Reshaping a nanobody against a Spo0A homolog

A leucine in a helix near the target's C-terminus lay amid the modelled binding site, between an arginine-bearing stretch of that helix and the chain's tail. The target was the stage 0 sporulation protein A homolog from a Lachnospiraceae bacterium, possibly a single domain of it. All structures and binding effects were computed rather than measured.

Target sequence: MRHVLIADDMPTILEQAREIIGDRYRVTAATSGEEILATAQNGDPDVILLDMYLDQTDTTEVLKELKSNDATKTIPVIMTASDASVMEISRYYKAGACDFMKKPFVENILFRRIEVACALKEAGLYDLI

Starting nanobody: DVQLVESGGGSVQAGGSLRLSCAASGKTDDIVFMGWFRQAPGKEREGVAAGITFNGRTYYADSVKGRFTVSLDNAENTVYLQMNSLKPEDTALYYCAAAQYDSRGGGKSPVKLYWGQGTQVTVSS

Structure prediction before any mutation:
Amino acid sequence: MRHVLIADDMPTILEQAREIIGDRYRVTAATSGEEILATAQNGDPDVILLDMYLDQTDTTEVLKELKSNDATKTIPVIMTASDASVMEISRYYKAGACDFMKKPFVENILFRRIEVACALKEAGLYDLI
Amino acid sequence: DVQLVESGGGSVQAGGSLRLSCAASGKTDDIVFMGWFRQAPGKEREGVAAGITFNGRTYYADSVKGRFTVSLDNAENTVYLQMNSLKPEDTALYYCAAAQYDSRGGGKSPVKLYWGQGTQVTVSS
């Protein structure tokens, strides 16, 4: 069973994700930059969904930390947001995010994007950082 | 089913360049990435590079980063691999792969890889 770490501080988003994918994936949550880094390192998730606008958190810095640490750098990171500009998405891609997905989540899209990210990692293929 | 046809392999001296291409045909809807794998004698097949069809991102093995460039032509269902600064250790049979997503998966992984026949790349010292 794949392990999905969801970094989002909105309880309704976390509840929605567990309802949609919780019977297919092991789902864990994190709500702060420190918690994200610790949970990623200790739990070794297969994929991280990282909210772009996590309260009181520089998510670009969190992404950079994940991608600079040998224990976590190979974990694919999908950025999530209710809305984002092409420029914002591009900046996260340059920082090492593999994909972007809009909230609220749609089951078939969420499942598909997780599986593609995991398949790329299983192929030994990492982003360009 | 997806059929894949590779071309562009050959022999070059170390430091040289080659360009591989691969076109997909058949049931090509829901291809989510196309890419390249390679297998040297006595080694396991390994991923080389891939391009994602729906967001344009490209991914590489660490060993080829900065030397190889993968690109996609989504309109032609074609993936390319530009290989520069080739080394003898790049010698391998290079396979095109296409990953197709099928949400109807009946207990199998919903991402299935289809493979070409392979094209030989040989890099001499």
């Amino acid at each position: 069973m794949r392990h999905v770490l969801i970094a989002d501080d909105m309880p309704t988003i976390l509840e929605q994700a567990r309802e949609i994918i919780g019977d297919r994936y092991r789902v864990t949550a994190a709500t702060s930059g420190e918690e994200i880094l610790a949970t990623a390192q200790n739990g070794d998730p297969d994929v991280i969904l990282l909210d772009m606008y996590l309260d009181q958190t520089d998510t670009t810095e969190v992404l950079k930390e994940l991608k600079s640490n040998d224990a976590t750098k190979t974990i694919p990171v999908i950025m999530t947001a209710s809305d984002a500009s092409v420029m914002e998405i591009s900046r996260y891609y340059k920082a090492g995010a593999c994909d972007f997905m809009k909230k609220p989540f749609v089951e078939n899209i969420l499942f598909r994007r997780i599986e593609v990210a995991c398949a790329l990692k299983e192929a030994g293929l990492y982003d360009l950082i | 089913d997806v059929q894949l046809v590779e071309s562009g392999g050959g022999s070059v001296q170390a430091g040289g360049s080659l360009r591989l291409s691969c076109a997909a045909s058949g049931k090509t809807d829901d291809i989510v990435f196309m890419g390249w794998f390679r297998q040297a004698p006595g080694k396991e097949r390994e991923g080389v590079a891939a391009g994602i069809t729906f967001n344009g991102r490209t991914y590489y093995a660490d060993s080829v980063k900065g030397r190889f460039t993968v690109s996609l032509d989504n309109a032609e269902n074609t993936v390319y691999l530009q290989m520069n600064s080739l080394k003898p250790e790049d010698t391998a049979l290079y396979y095109c792969a296409a990953a197709q997503y099928d949400s109807r998966g009946g207990g199998k992984s919903p991402v299935k890889l289809y493979w070409g026949q392979g094209t030989q790349v040989t890099v001499s010292s």

Numbering runs sequentially along each chain, and substitutions always belong to the nanobody. Initially, its Phe33 and Ile52 covered that leucine, target Leu120. Each step was compared with the incumbent, the best design so far.

The first step was Ile52Val/Phe54Tyr/Lys112Phe. In CDR2, Ile52 had rested on target Leu120 and Phe54 on Arg113 and Val116, while Lys112 in CDR3 had no lasting contact. Predicted binding was stronger, and this design became the incumbent. Tyr54 kept the ring's packing and added a hydrogen bond to target Asp99, Val52 only grazed the surface, and Phe112 made no lasting contact. The hydroxyl may have helped, but no substitution was tested alone.

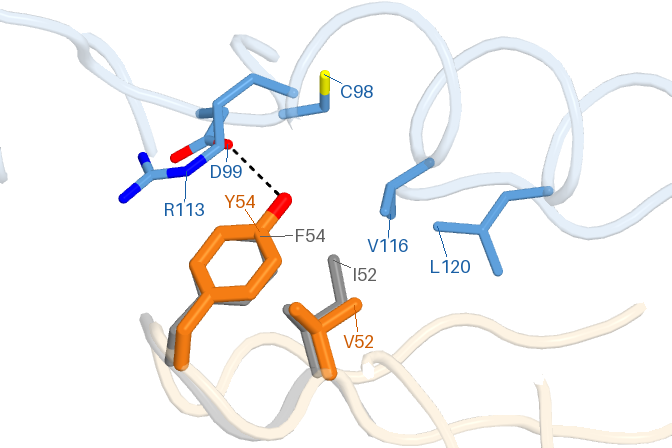
Phe54Tyr and Ile52Val near target Asp99, Arg113, Val116 and Leu120, with old side chains gray, new ones orange and target residues blue. Throughout, dashed lines are the polar contacts of just the one model drawn; the description keeps to bonds found in a majority of the models.

Next came Tyr59Ile/Lys108Tyr. Tyr59 in CDR2 had hydrogen-bonded to the backbone of target Cys98 and lain against Cys98, Leu120, Leu125, Tyr126 and Asp127; Lys108 in CDR3 had brushed Arg24. The result was a large predicted loss. Tyr108 found target Glu107 and Phe111, but Ile59 scarcely reached the leucines, and nanobody Tyr60 lost its backbone bond to the tail. Isoleucine probably could replace neither the ring nor its hydroxyl.

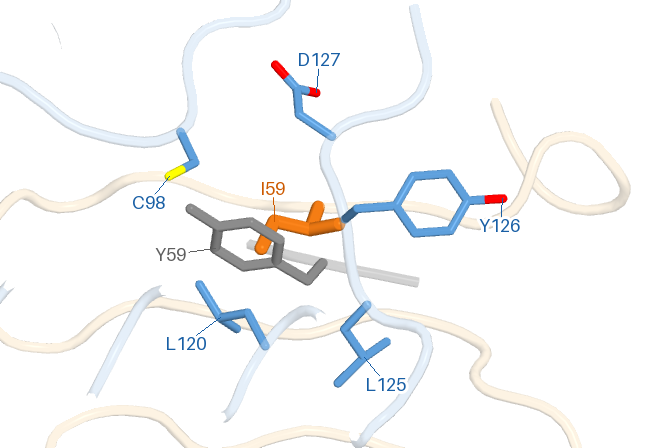
Tyr59Ile with target Cys98, Leu120, Leu125, Tyr126 and Asp127.

Asn55Phe replaced a CDR2 amide that hydrogen-bonded to target Asp99. Computed binding went down sharply. The ring lay against Asp99 but could not donate that bond, and nanobody Tyr59 and Tyr60 lost contacts with target Tyr126. The carboxylate apparently favored a polar partner here.

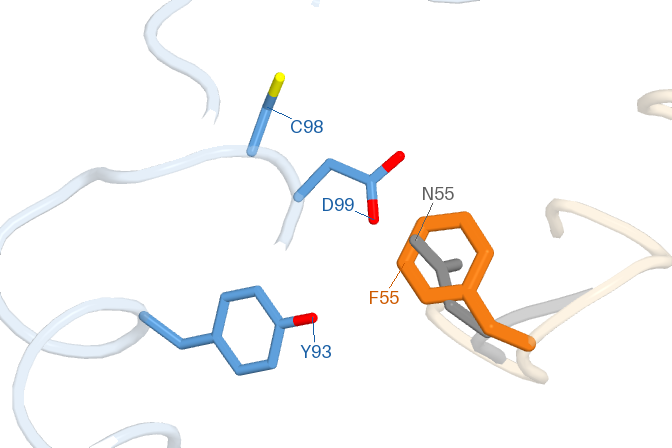
Asn55Phe with target Tyr93, Cys98 and Asp99.

Ala50Leu/Arg57Gln also altered CDR2. Ala50 had grazed target Leu120 and Leu125; Arg57 had packed against Tyr93, bonded to the Ala97 backbone and formed a salt bridge with Asp127. The modelled interaction got much weaker. Leu50 pressed on both leucines and Gln57 kept only Tyr93, while the nanobody shifted, breaking the hydrogen bonds of Asn55 and Tyr59. Crowding, lost charge or both could have been responsible.

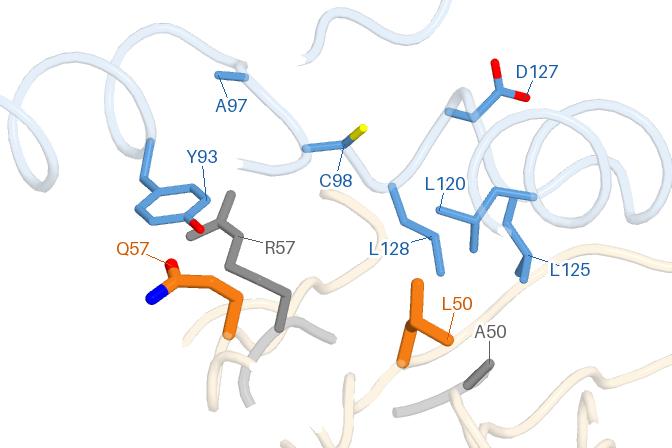
Arg57Gln and Ala50Leu near target Tyr93, Ala97, Leu120, Leu125 and Asp127.

Gly107Asn added a side chain where CDR3 just touched target Arg24. Predicted binding was essentially unchanged, and the incumbent stayed. The asparagine found no steady partner, so it presumably had little to contribute.

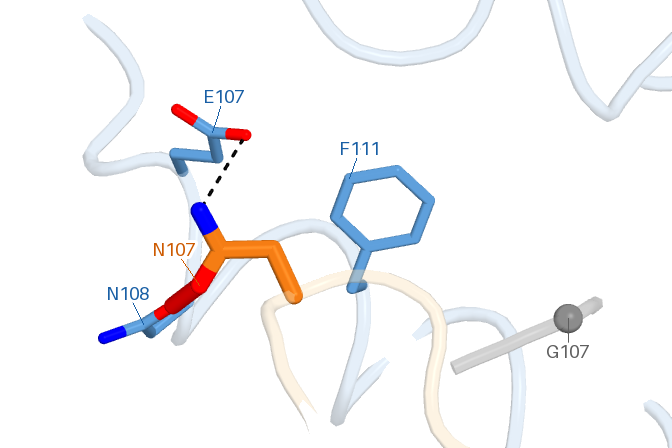
Gly107Asn near target Glu107, Asn108 and Phe111, with the old binder laid onto the new pose.

Tyr54Thr/Arg57Phe/Tyr101Gln changed the CDR2 partners of target Asp99 and Asp127, along with a CDR3 ring lying on Phe111, Arg112 and Glu115. This variant was expected to be a far weaker binder. Thr54 hardly reached the target, Phe57 retained only Tyr93, and Gln101 kept only Arg112, now with a hydrogen bond. Packing and polar bonds disappeared together, so no single cause emerged.

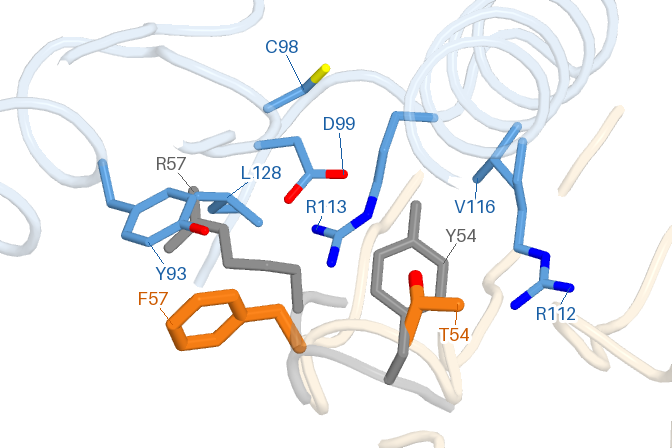
Arg57Phe and Tyr54Thr near target Tyr93, Asp99, Arg113 and Val116.

Tyr54Gln/Arg57Ser removed the ring on target Arg113 and Val116 and the charge paired with Asp127. Computed binding fell steeply. The complex could not be modelled reliably, so there were no new contacts to explain the result.

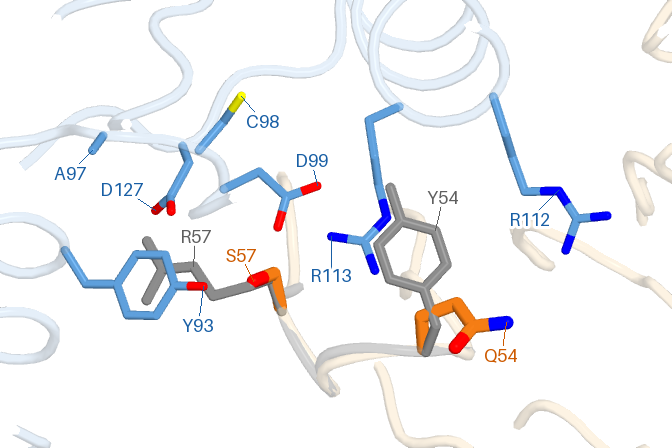
Arg57Ser and Tyr54Gln near target Tyr93, Asp99, Arg113 and Asp127, with the variant laid onto the earlier design's pose.

Tyr54Phe/Tyr101Trp/Ser109Asn exchanged the rings on target Val116 and Phe111, and a CDR3 serine that skimmed Arg2 and Glu115. The modelled interaction held level, and the incumbent remained. Trp101 kept the tyrosine's partners, Phe54 packed without bonding to Asp99, and Asn109 made no lasting contact. Other aromatics thus seemed acceptable, casting doubt on the importance of the Tyr54 hydroxyl.

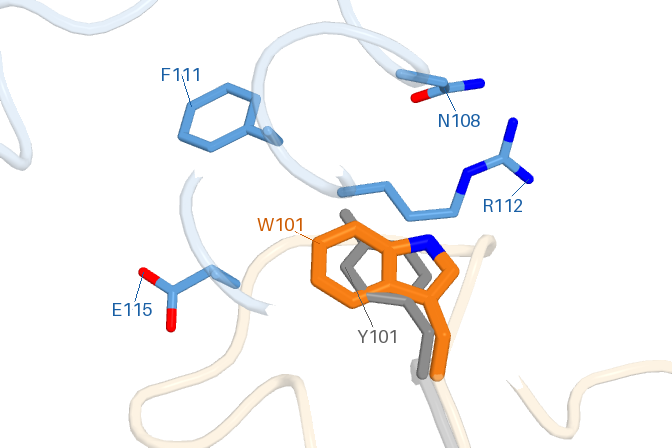
Tyr101Trp with target Phe111, Arg112 and Glu115.

In Asn55Val/Thr58His, the asparagine had bonded to target Asp99 and its CDR2 neighbor had grazed Asp127. A large predicted loss followed. Neither replacement engaged the target, the nanobody shifted, and Arg57 lost its salt bridge. As with phenylalanine, a nonpolar residue at 55 seemed unsuitable, although His58 may have contributed.

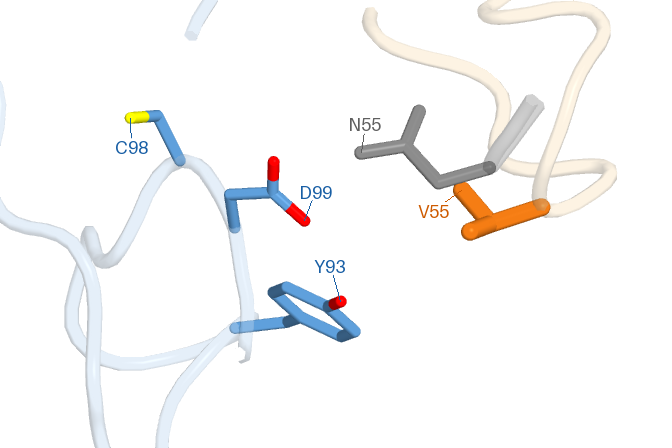
Asn55Val with target Tyr93, Cys98 and Asp99.

Tyr54Asp/Tyr59Asn/Tyr101Asp put small polar groups in place of the rings on target Val116, Leu120 and Phe111. Predicted binding was far weaker. No trustworthy arrangement of the complex emerged, plausibly because so much packing surface was removed at once.

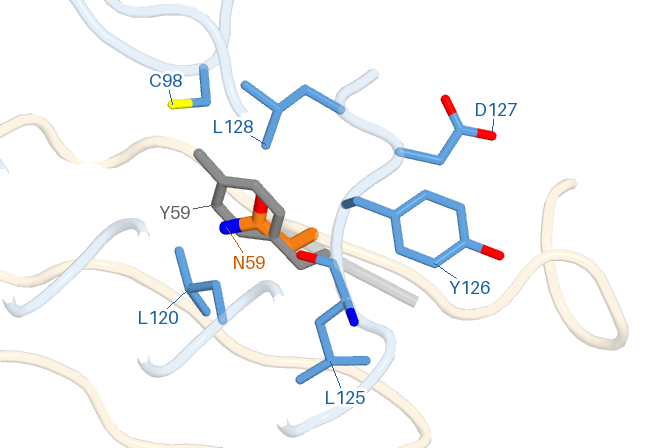
Tyr59Asn with target Cys98, Leu120, Leu125 and Tyr126.

Pro110Tyr changed a CDR3 residue resting on target Phe111 and Glu115. Computed binding went up, giving a new incumbent. Tyr110 kept both partners, reached Arg24 and bonded through its backbone to Glu115, while nanobody Val111 gained contact with target Val116. The broader ring probably helped, as may the backbone NH that proline lacks.

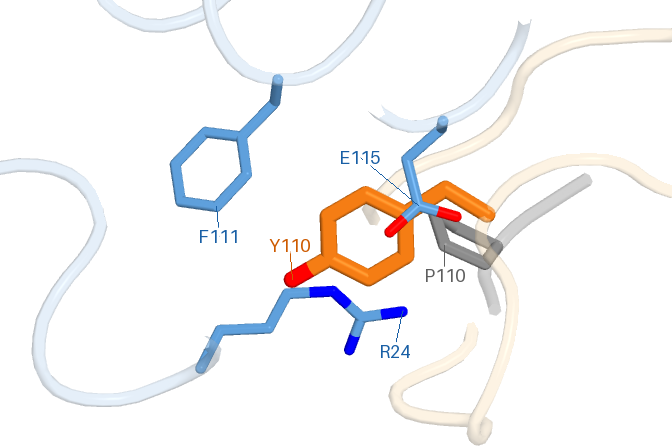
Pro110Tyr with target Arg24, Phe111 and Glu115.

Lys108Ser/Leu113Tyr involved a lysine whose backbone now bonded to target Arg24, and a CDR3 leucine without steady contact. There was no clear predicted gain or loss, and neither substitution was kept. Ser108 let go, Tyr113 brushed target Ala119 and Ala123, and Tyr110 bonded to Arg24. Nanobody Asp30 lost its salt bridge to target Arg112, so small effects may have cancelled.

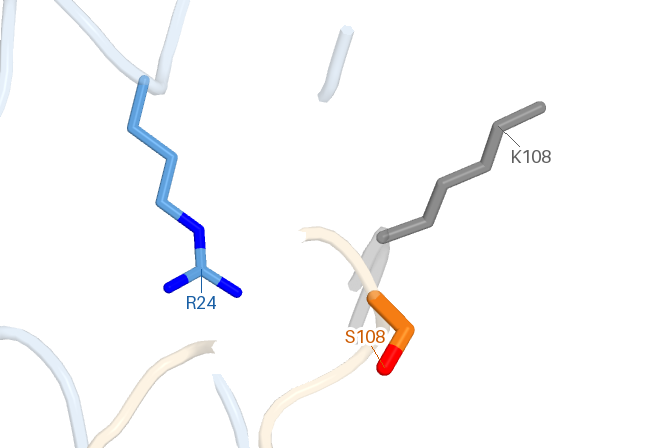
Lys108Ser with target Arg24.

Ser109Val replaced the serine that lightly touched target Arg2, Arg24 and Glu115. The modelled interaction got weaker. Valine only grazed Arg24, and neighboring Tyr110 lost its backbone bond to Glu115. Since asparagine had appeared tolerable, a branched, nonpolar side chain may have disturbed the loop.

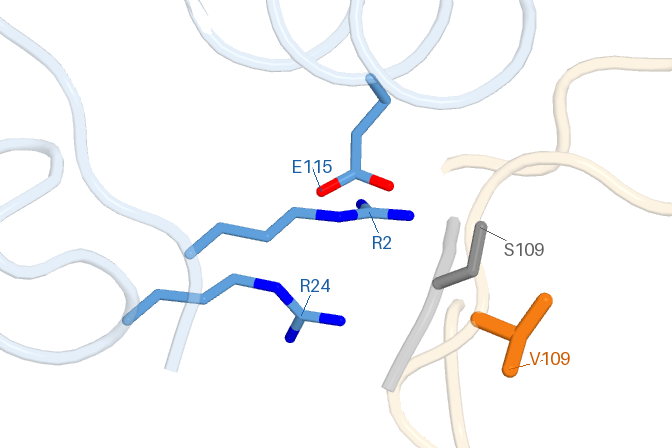
Ser109Val with target Arg2, Arg24 and Glu115.

Tyr54Gln was then tried alone, removing the ring that bonded to target Asp99 and packed against it, Arg113 and Val116. The variant was expected to be a weaker binder. Glutamine offered only a hydrogen bond to Arg113, apparently too little to repay the lost contacts.

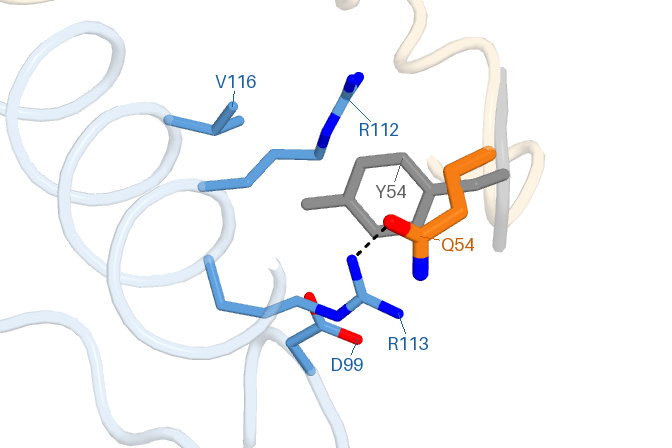
Tyr54Gln with target Asp99, Arg113 and Val116.

Tyr59Ser/Tyr101Asp removed the rings lying between target Cys98 and the tail, and across Phe111, Arg112 and Glu115. Computed binding dropped heavily. Ser59 touched only target Leu128, and although Asp101 formed a salt bridge with Arg112, nanobody Asp30 lost its own. The nanobody also shifted and Asn55 lost its bonds, consistent with the rings having held it in place.

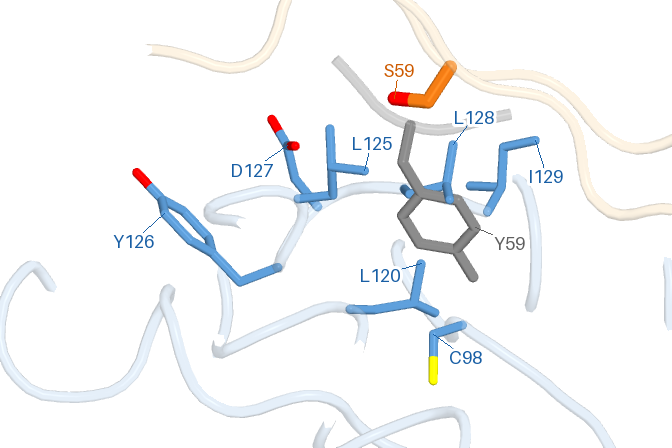
Tyr59Ser with target Cys98, Leu120 and tail residues Leu125 to Ile129.

Tyr54Asp placed a negative charge where the ring had met target Asp99, Arg113 and Val116. Predicted binding stayed about the same, so the incumbent stood. Asp54 formed salt bridges with target Arg112 and Arg113, while nanobody Arg57 lost its polar contacts. Charge pairing apparently compensated in a way that neutral glutamine could not.

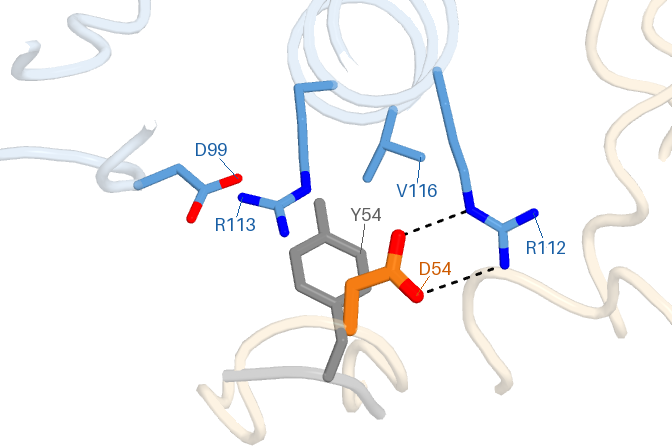
Tyr54Asp with target Asp99, Arg112, Arg113 and Val116.

Tyr110Trp/Leu113Tyr enlarged the ring on target Arg24, Phe111 and Glu115 and again replaced the unengaged leucine. This brought a predicted gain and became the incumbent. Trp110 preserved the tyrosine's contacts, Tyr113 skimmed target Ala119 and Ala123, and the Lys108 backbone bonded to target Arg2. The larger indole may have covered its patch better, but neither substitution was isolated.

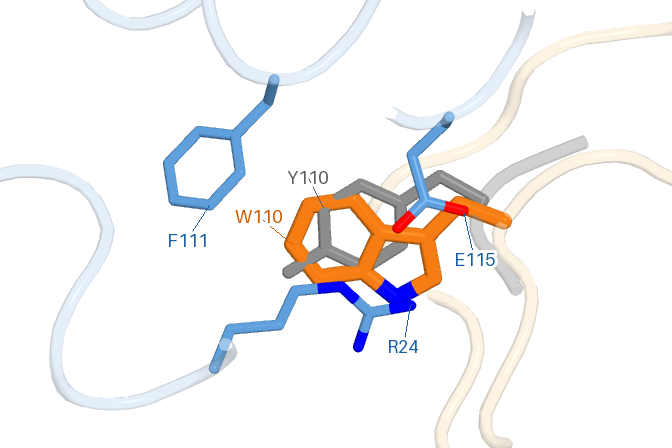
Tyr110Trp with target Arg24, Phe111 and Glu115.

Tyr54Asn/Val111Leu changed the ring on target Arg113 and Val116 and a CDR3 valine against Glu115 and Ala119. Predicted binding was weaker. Asn54 made only glancing contacts, and Leu111 lost Ala119. Like glutamine, asparagine supplied neither ring nor charge, though the leucine may have shared responsibility.

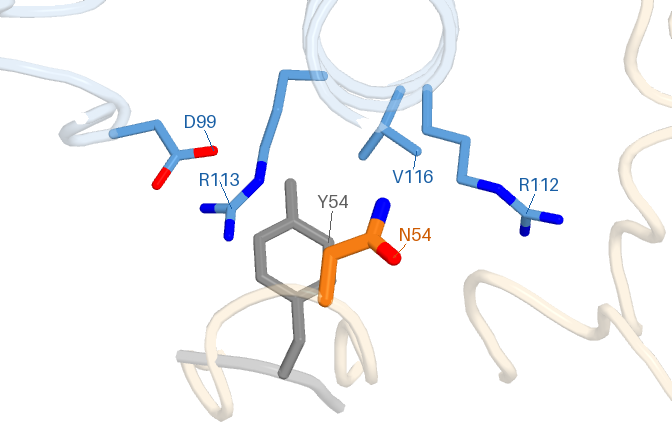
Tyr54Asn with target Asp99, Arg112, Arg113 and Val116.

The best design overall carried Ile52Val/Phe54Tyr/Pro110Trp/Lys112Phe/Leu113Tyr. Its interface was modelled with confidence, and it was expected to be a much stronger binder than the starting nanobody.

Final nanobody: DVQLVESGGGSVQAGGSLRLSCAASGKTDDIVFMGWFRQAPGKEREGVAAGVTYNGRTYYADSVKGRFTVSLDNAENTVYLQMNSLKPEDTALYYCAAAQYDSRGGGKSWVFYYWGQGTQVTVSS

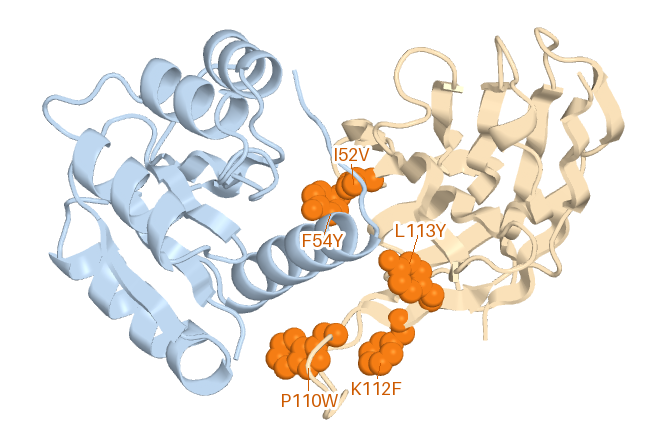
The final complex, with the target pale blue, the binder pale orange and side chains that differ from the start as orange spheres.

The predictions favored a nanobody that combined aromatic packing with well-placed polar bonds. In CDR2, they favored Tyr59 between target Cys98, Leu120 and the tail, Asn55 bonded to Asp99, and Arg57 reaching Asp127, although 57 and 59 were only changed alongside other positions. Position 54 accepted an aromatic on target Arg113 and Val116, or an aspartate paired with the arginines. In CDR3, the predictions favored a large aromatic at 110 against target Arg24, Phe111 and Glu115, with another at 101 beside Arg112. They disfavored nonpolar residues at 55, neutral amides at 54, valine at 109, and combinations that gave up Arg57 or Tyr59.